# A nanobody against the helical face of FliT

The nanobody covered a helical surface of FliT, a flagellar protein from Gammaproteobacteria. Leucine and isoleucine side chains made up the middle of this surface, with polar and charged residues around them.

Target sequence: MPNAADRYQQLQLITLGEQLTEALRAKDWERVGQVDLQVRRCLAELATVESPSPELQKLKTQLHELYARVLPAYANACEQLRQLLINHMDYAEGRSAYLRTDLLQGER

Starting nanobody: DVQLVESGGGLVQPGGSLRLSCAASGFTSSNYYMGWFRQAPGKEREFIGAINWVLGHTRYAISERGRFTISRDNSKNTLYLQMNSLRPEDTAVYYCAATDNFLIIPGSDFWYDYWGQGTLVTVSS

All structures and binding outcomes here were computed, and none was measured. Residues are numbered sequentially along each chain, without an antibody numbering scheme. Each design was made from, and compared with, the best one so far, called the working design.

## CDR2 and the charged rim

With Y33->N/H57->S, the binder was predicted to engage the target far more strongly. In CDR1, N33 gave up the tyrosine's hydrogen bond to target E18, while in CDR2 the smaller S57 kept the histidine's. Binder N52 also lost its bond to E18, but L55 settled against that glutamate, and binder F110 and W111 gained contact with target R69 and L66, respectively. Less crowding around E18 may have helped, though neither substitution was tested alone. Both were carried forward.

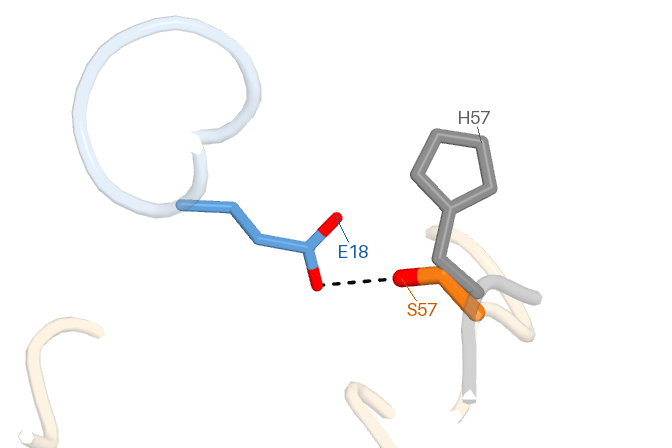
H57->S beside target E18, with the old side chain in gray, the new one in orange and target residues in blue. Each close-up shows one of several predicted models, with close polar atoms joined by dashes; the text counts only contacts that most of the models share.

After S57->R/D100->E, the nanobody was expected to bind more loosely. R57 only grazed target E18, where serine had made a hydrogen bond. In CDR3, E100 kept the backbone bond to target Q62 but lost the salt bridge to K58. Both longer side chains may have overshot their partners.

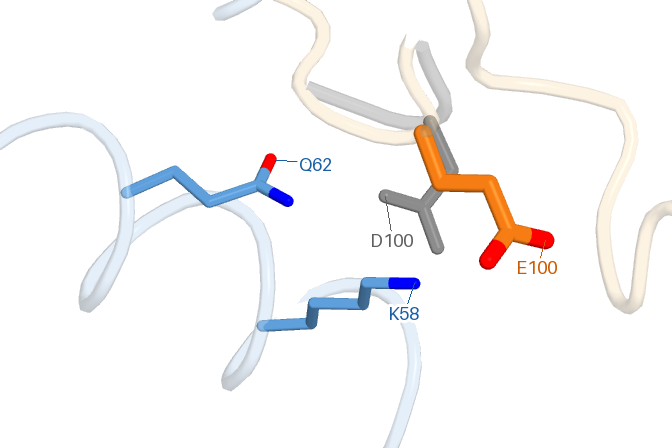
D100->E with target K58 and Q62.

## CDR3 and the hydrophobic centre

F102->L/F110->D seemed to enhance predicted affinity. Binder L102 still lay against target I14 and L59 and kept its backbone bond to Q62, though it covered less surface than phenylalanine. D110 replaced aromatic packing against target R69 with a salt bridge. Binder N52 regained target E18, while S29 and N31 in CDR1 lost hydrogen bonds. The new charge pair was a plausible contributor, but the substitutions were not separated. Both entered the working design.

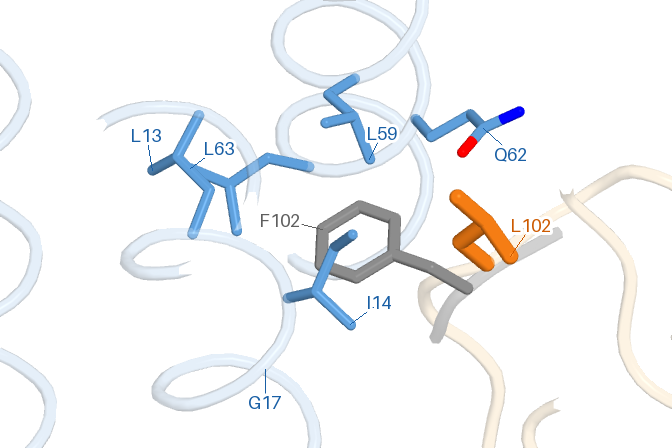
F102->L among target L13, I14, G17, L59, Q62 and L63.

For the L55->D/L103->N variant, computed affinity fell sharply. Binder L55 had rested on target I14 and E18, and binder L103 among target I14, L59, Q62 and L63. The variant could not be placed reliably, so its contacts were unknown. An acid beside E18 and an amide in a greasy pocket were both likely liabilities.

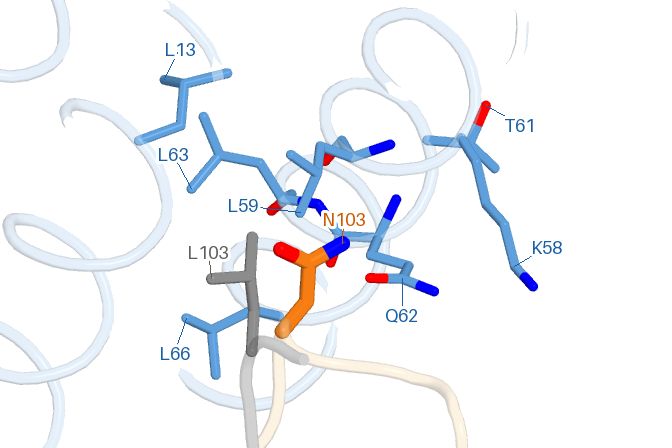
L103->N laid onto the earlier design's pose, near target L13, L59, Q62, L63 and L66.

The modelled interface after L102->S was less stable. Serine preserved the backbone bond to target Q62 and still touched I14, but no longer reached L59. Binder N52 also lost hold of target E18. This suggested that position 102 needed enough nonpolar bulk to span I14 and L59.

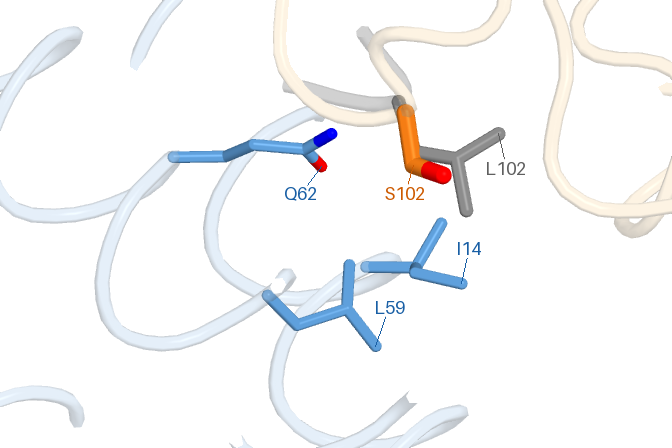
L102->S with target I14, L59 and Q62.

Variant N101->E behaved as a weaker binder in the predictions. Like asparagine, glutamate lay against target Q62, but it brought a negative charge close to target E65. Repulsion probably outweighed a new salt bridge between binder R59 and target E18.

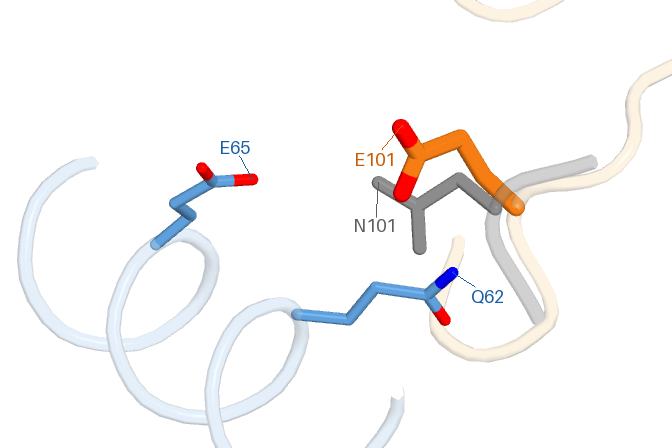
N101->E beside target Q62 and E65.

With L55->S/N101->L, predicted engagement was greatly impaired. S55 traded leucine's packing against target I14 and E18 for a hydrogen bond to E18, while L101 stayed against target Q62. Binder L102 and I105 also lost contact with target I14 and L66, respectively. The hydrogen bond apparently did not repay the lost hydrophobic contact, although either substitution could have contributed.

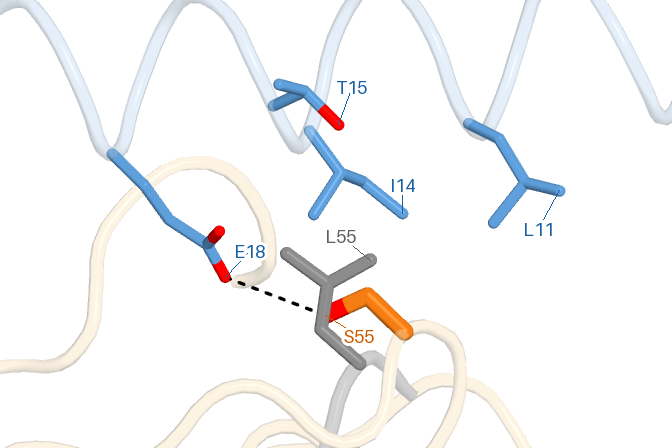
L55->S near target L11, I14, T15 and E18.

After L103->S/I104->L, the nanobody was predicted to bind far more loosely, and in a different pose. S103 left the pocket around target L59 and L63 and hydrogen-bonded to R7 and E55. Binder residue 104, which had only brushed target T21, now lay against R7, Q10, L11 and I14. Losing a hydrophobic anchor may have let the loop wander.

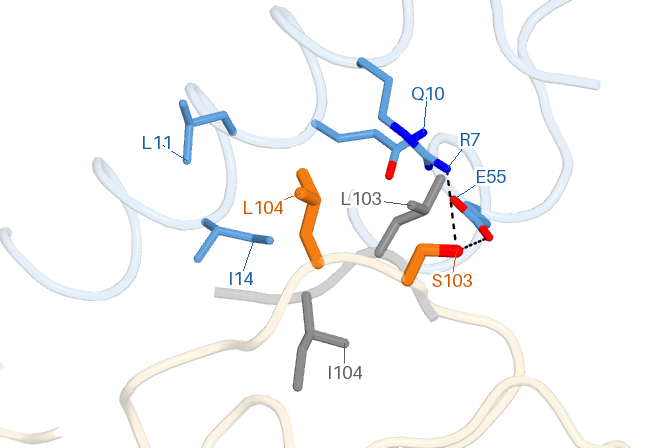
L103->S/I104->L with the old binder laid onto the new pose, near target R7, Q10, L11, I14 and E55.

## Around the target's arginines and glutamates

I105->N/P106->E appeared to diminish computed affinity greatly. In CDR3, I105 had lain across target T21, R25 and L66, and P106 against R25. N105 found no lasting partner, and E106 hardly met R25 despite its opposite charge. The pose shifted, and CDR1 gained hydrogen bonds while binder R59 lost contacts with target E18. This patch seemed to prefer nonpolar packing, which an arginine's long side chain can support.

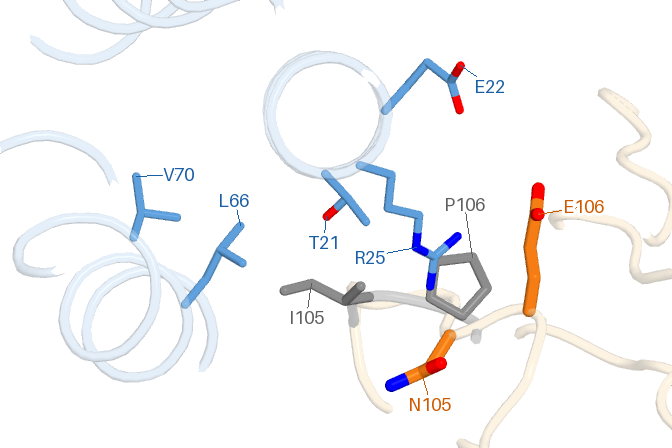
I105->N/P106->E with target T21, E22, R25, L66 and V70.

For N101->F/D110->E, predicted affinity dropped steeply, and no dependable pose emerged. Binder N101 had sat against target Q62, and D110 had paired with target R69. The ring may have been too bulky, or the longer acid poorly placed, but there were no contacts to settle the question.

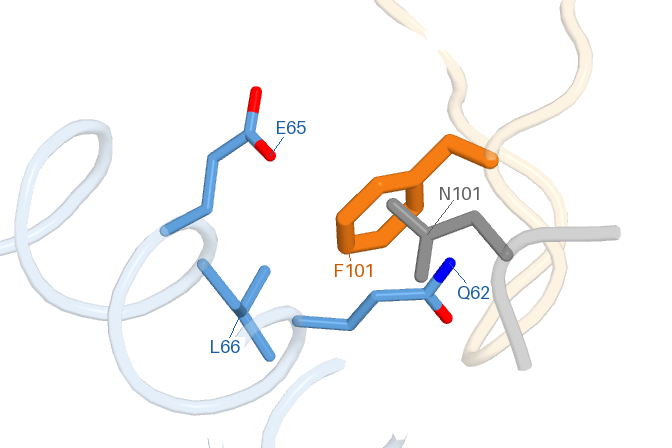
N101->F near target Q62, E65 and L66.

The interface after N52->R/L103->D was computed to be far less stable, with no trustworthy pose. In CDR2, N52 had hydrogen-bonded to target E18 at close quarters, where arginine might not fit. Aspartate at 103 would have put a charge among target I14, L59 and L63, and stripping water from a charge is costly.

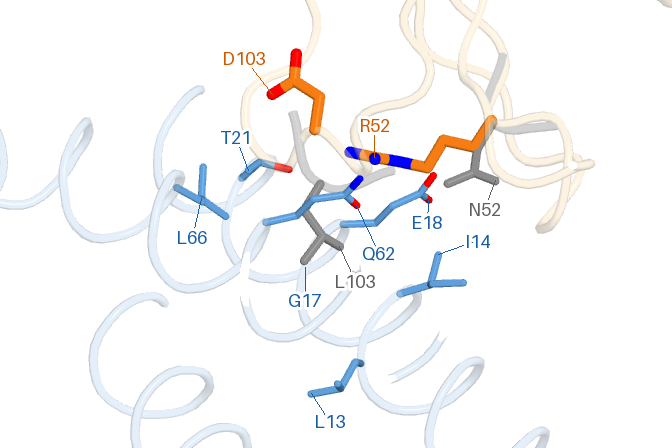
N52->R/L103->D laid onto the earlier design's pose, near target I14, E18, T21, Q62 and L66.

Variant N101->F/D110->G was modelled as a severely compromised binder and could not be positioned with confidence. Glycine removed the acid that had paired with target R69. Both designs carrying F101 fared badly, which cast suspicion on a ring beside target Q62, but both also gave up D110.

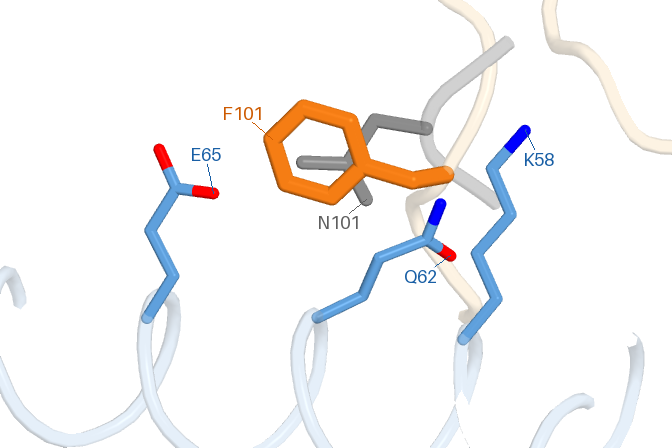
N101->F laid onto the earlier design's pose, beside target K58, Q62 and E65.

## The leucine pocket and the N-terminal edge

With L103->M, engagement was predicted to improve. Methionine kept contact with target L59, Q62 and L63, let go of I14 and reached L13 and L66. Its longer, flexible, nonpolar chain probably fitted the pocket better. Elsewhere, binder N31 regained a hydrogen bond to target Q10 and I105 met target L24, while N52 released target E18. M103 joined the working design.

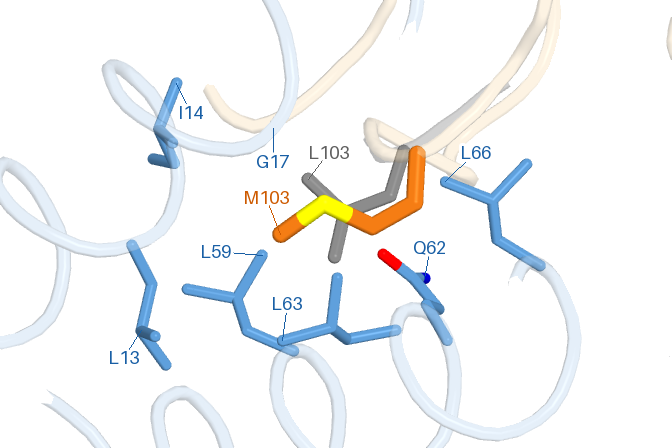
L103->M among target L13, I14, G17, L59, Q62, L63 and L66.

After V54->W in CDR2, binding was expected to loosen. Valine had touched only target I14, whereas tryptophan spread over R7, Q10 and L11 as well. Binder N31 lost its hydrogen bond to Q10, perhaps displaced by the ring, though N52 regained one to target E18. The contacts did not clearly explain the decline.

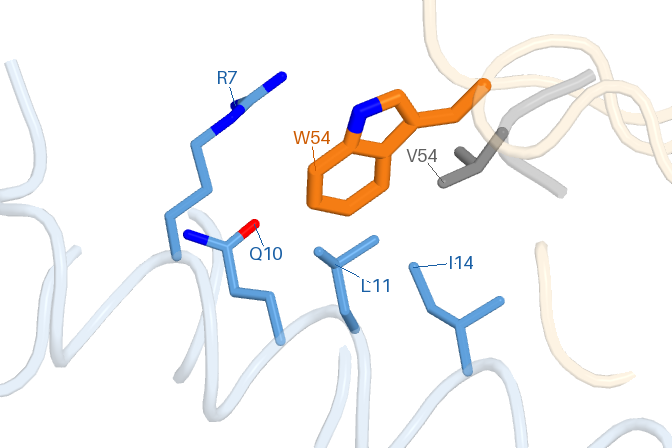
V54->W with target R7, Q10, L11 and I14.

N31->S seemed to reduce predicted affinity. Asparagine had hydrogen-bonded to target Q10 from CDR1, and serine, probably too short, made no steady contact. Bonds from binder R59 to the backbone of target E18 and from the backbone of binder I104 to target T21 also disappeared. New contacts by binder N52 and M103 apparently did not compensate.

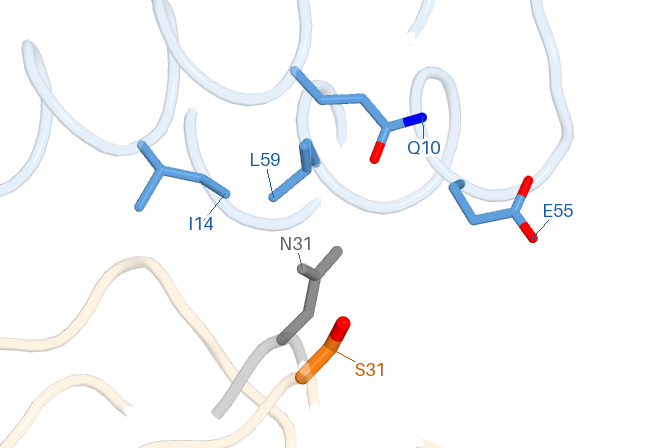
N31->S near target Q10, I14, E55 and L59.

For the M103->R variant, computed affinity fell far below that of the working design, and no reliable pose was found. Methionine had nestled among target L13, L59, Q62, L63 and L66. Arginine is also long and flexible, so its bulky, charged tip was the likely problem in this leucine-lined pocket.

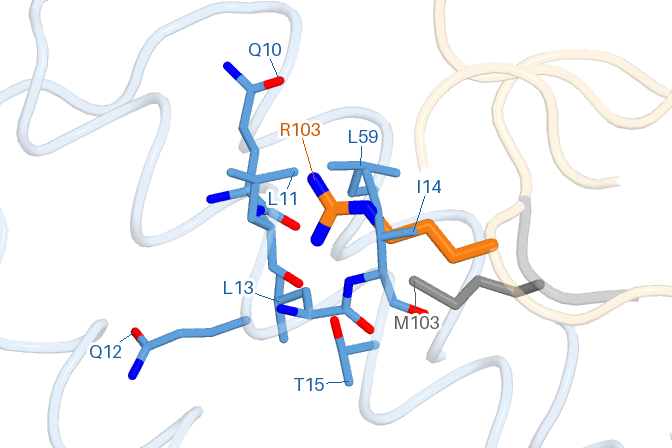
M103->R laid onto the earlier design's pose, near target Q10, L13, I14 and L59.

## The whole interface

The best design overall carried Y33->N/H57->S/F102->L/L103->M/F110->D. Its interface was modelled with confidence, and it was predicted to bind far better than the starting nanobody.

Final sequence: DVQLVESGGGLVQPGGSLRLSCAASGFTSSNYNMGWFRQAPGKEREFIGAINWVLGSTRYAISERGRFTISRDNSKNTLYLQMNSLRPEDTAVYYCAATDNLMIIPGSDDWYDYWGQGTLVTVSS

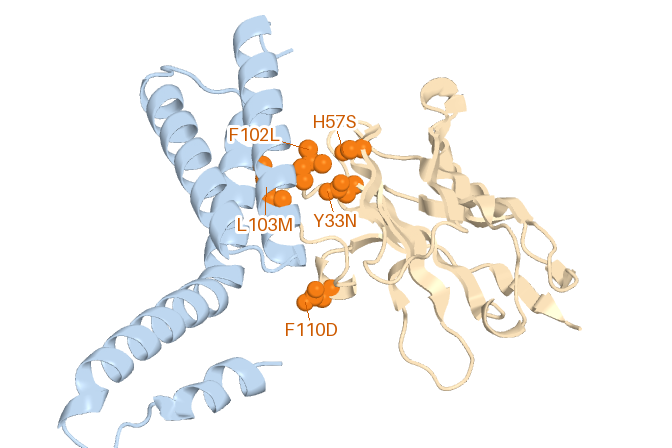
The final complex, with the target in pale blue, the binder in pale orange and side chains that differ from the start as orange spheres.

The predictions favored a nonpolar CDR3 core against FliT's helices. Methionine was the best residue tried at binder position 103, and leucine at 102 spanned target I14 and L59. Binder I105 and P106 covered target R25, and binder W111 lay on target L66 and R69. Around this core, binder D100, D110 and R59 paired with opposite charges on target K58, R69 and E22. The favored binder also had asparagines at 31 and 101, modest hydrophobic residues at 54 and 55, and the small polar pair N33 and S57.

The predictions argued against polar or charged side chains at binder position 103, serine at 102 or 31, an acid at 101 beside target E65, and tryptophan at 54. Polar replacements at 55, 105 and 106, longer acids at 100 and 110, and larger hydrophobic residues at 101 also looked unfavorable, though each was tested only alongside another substitution.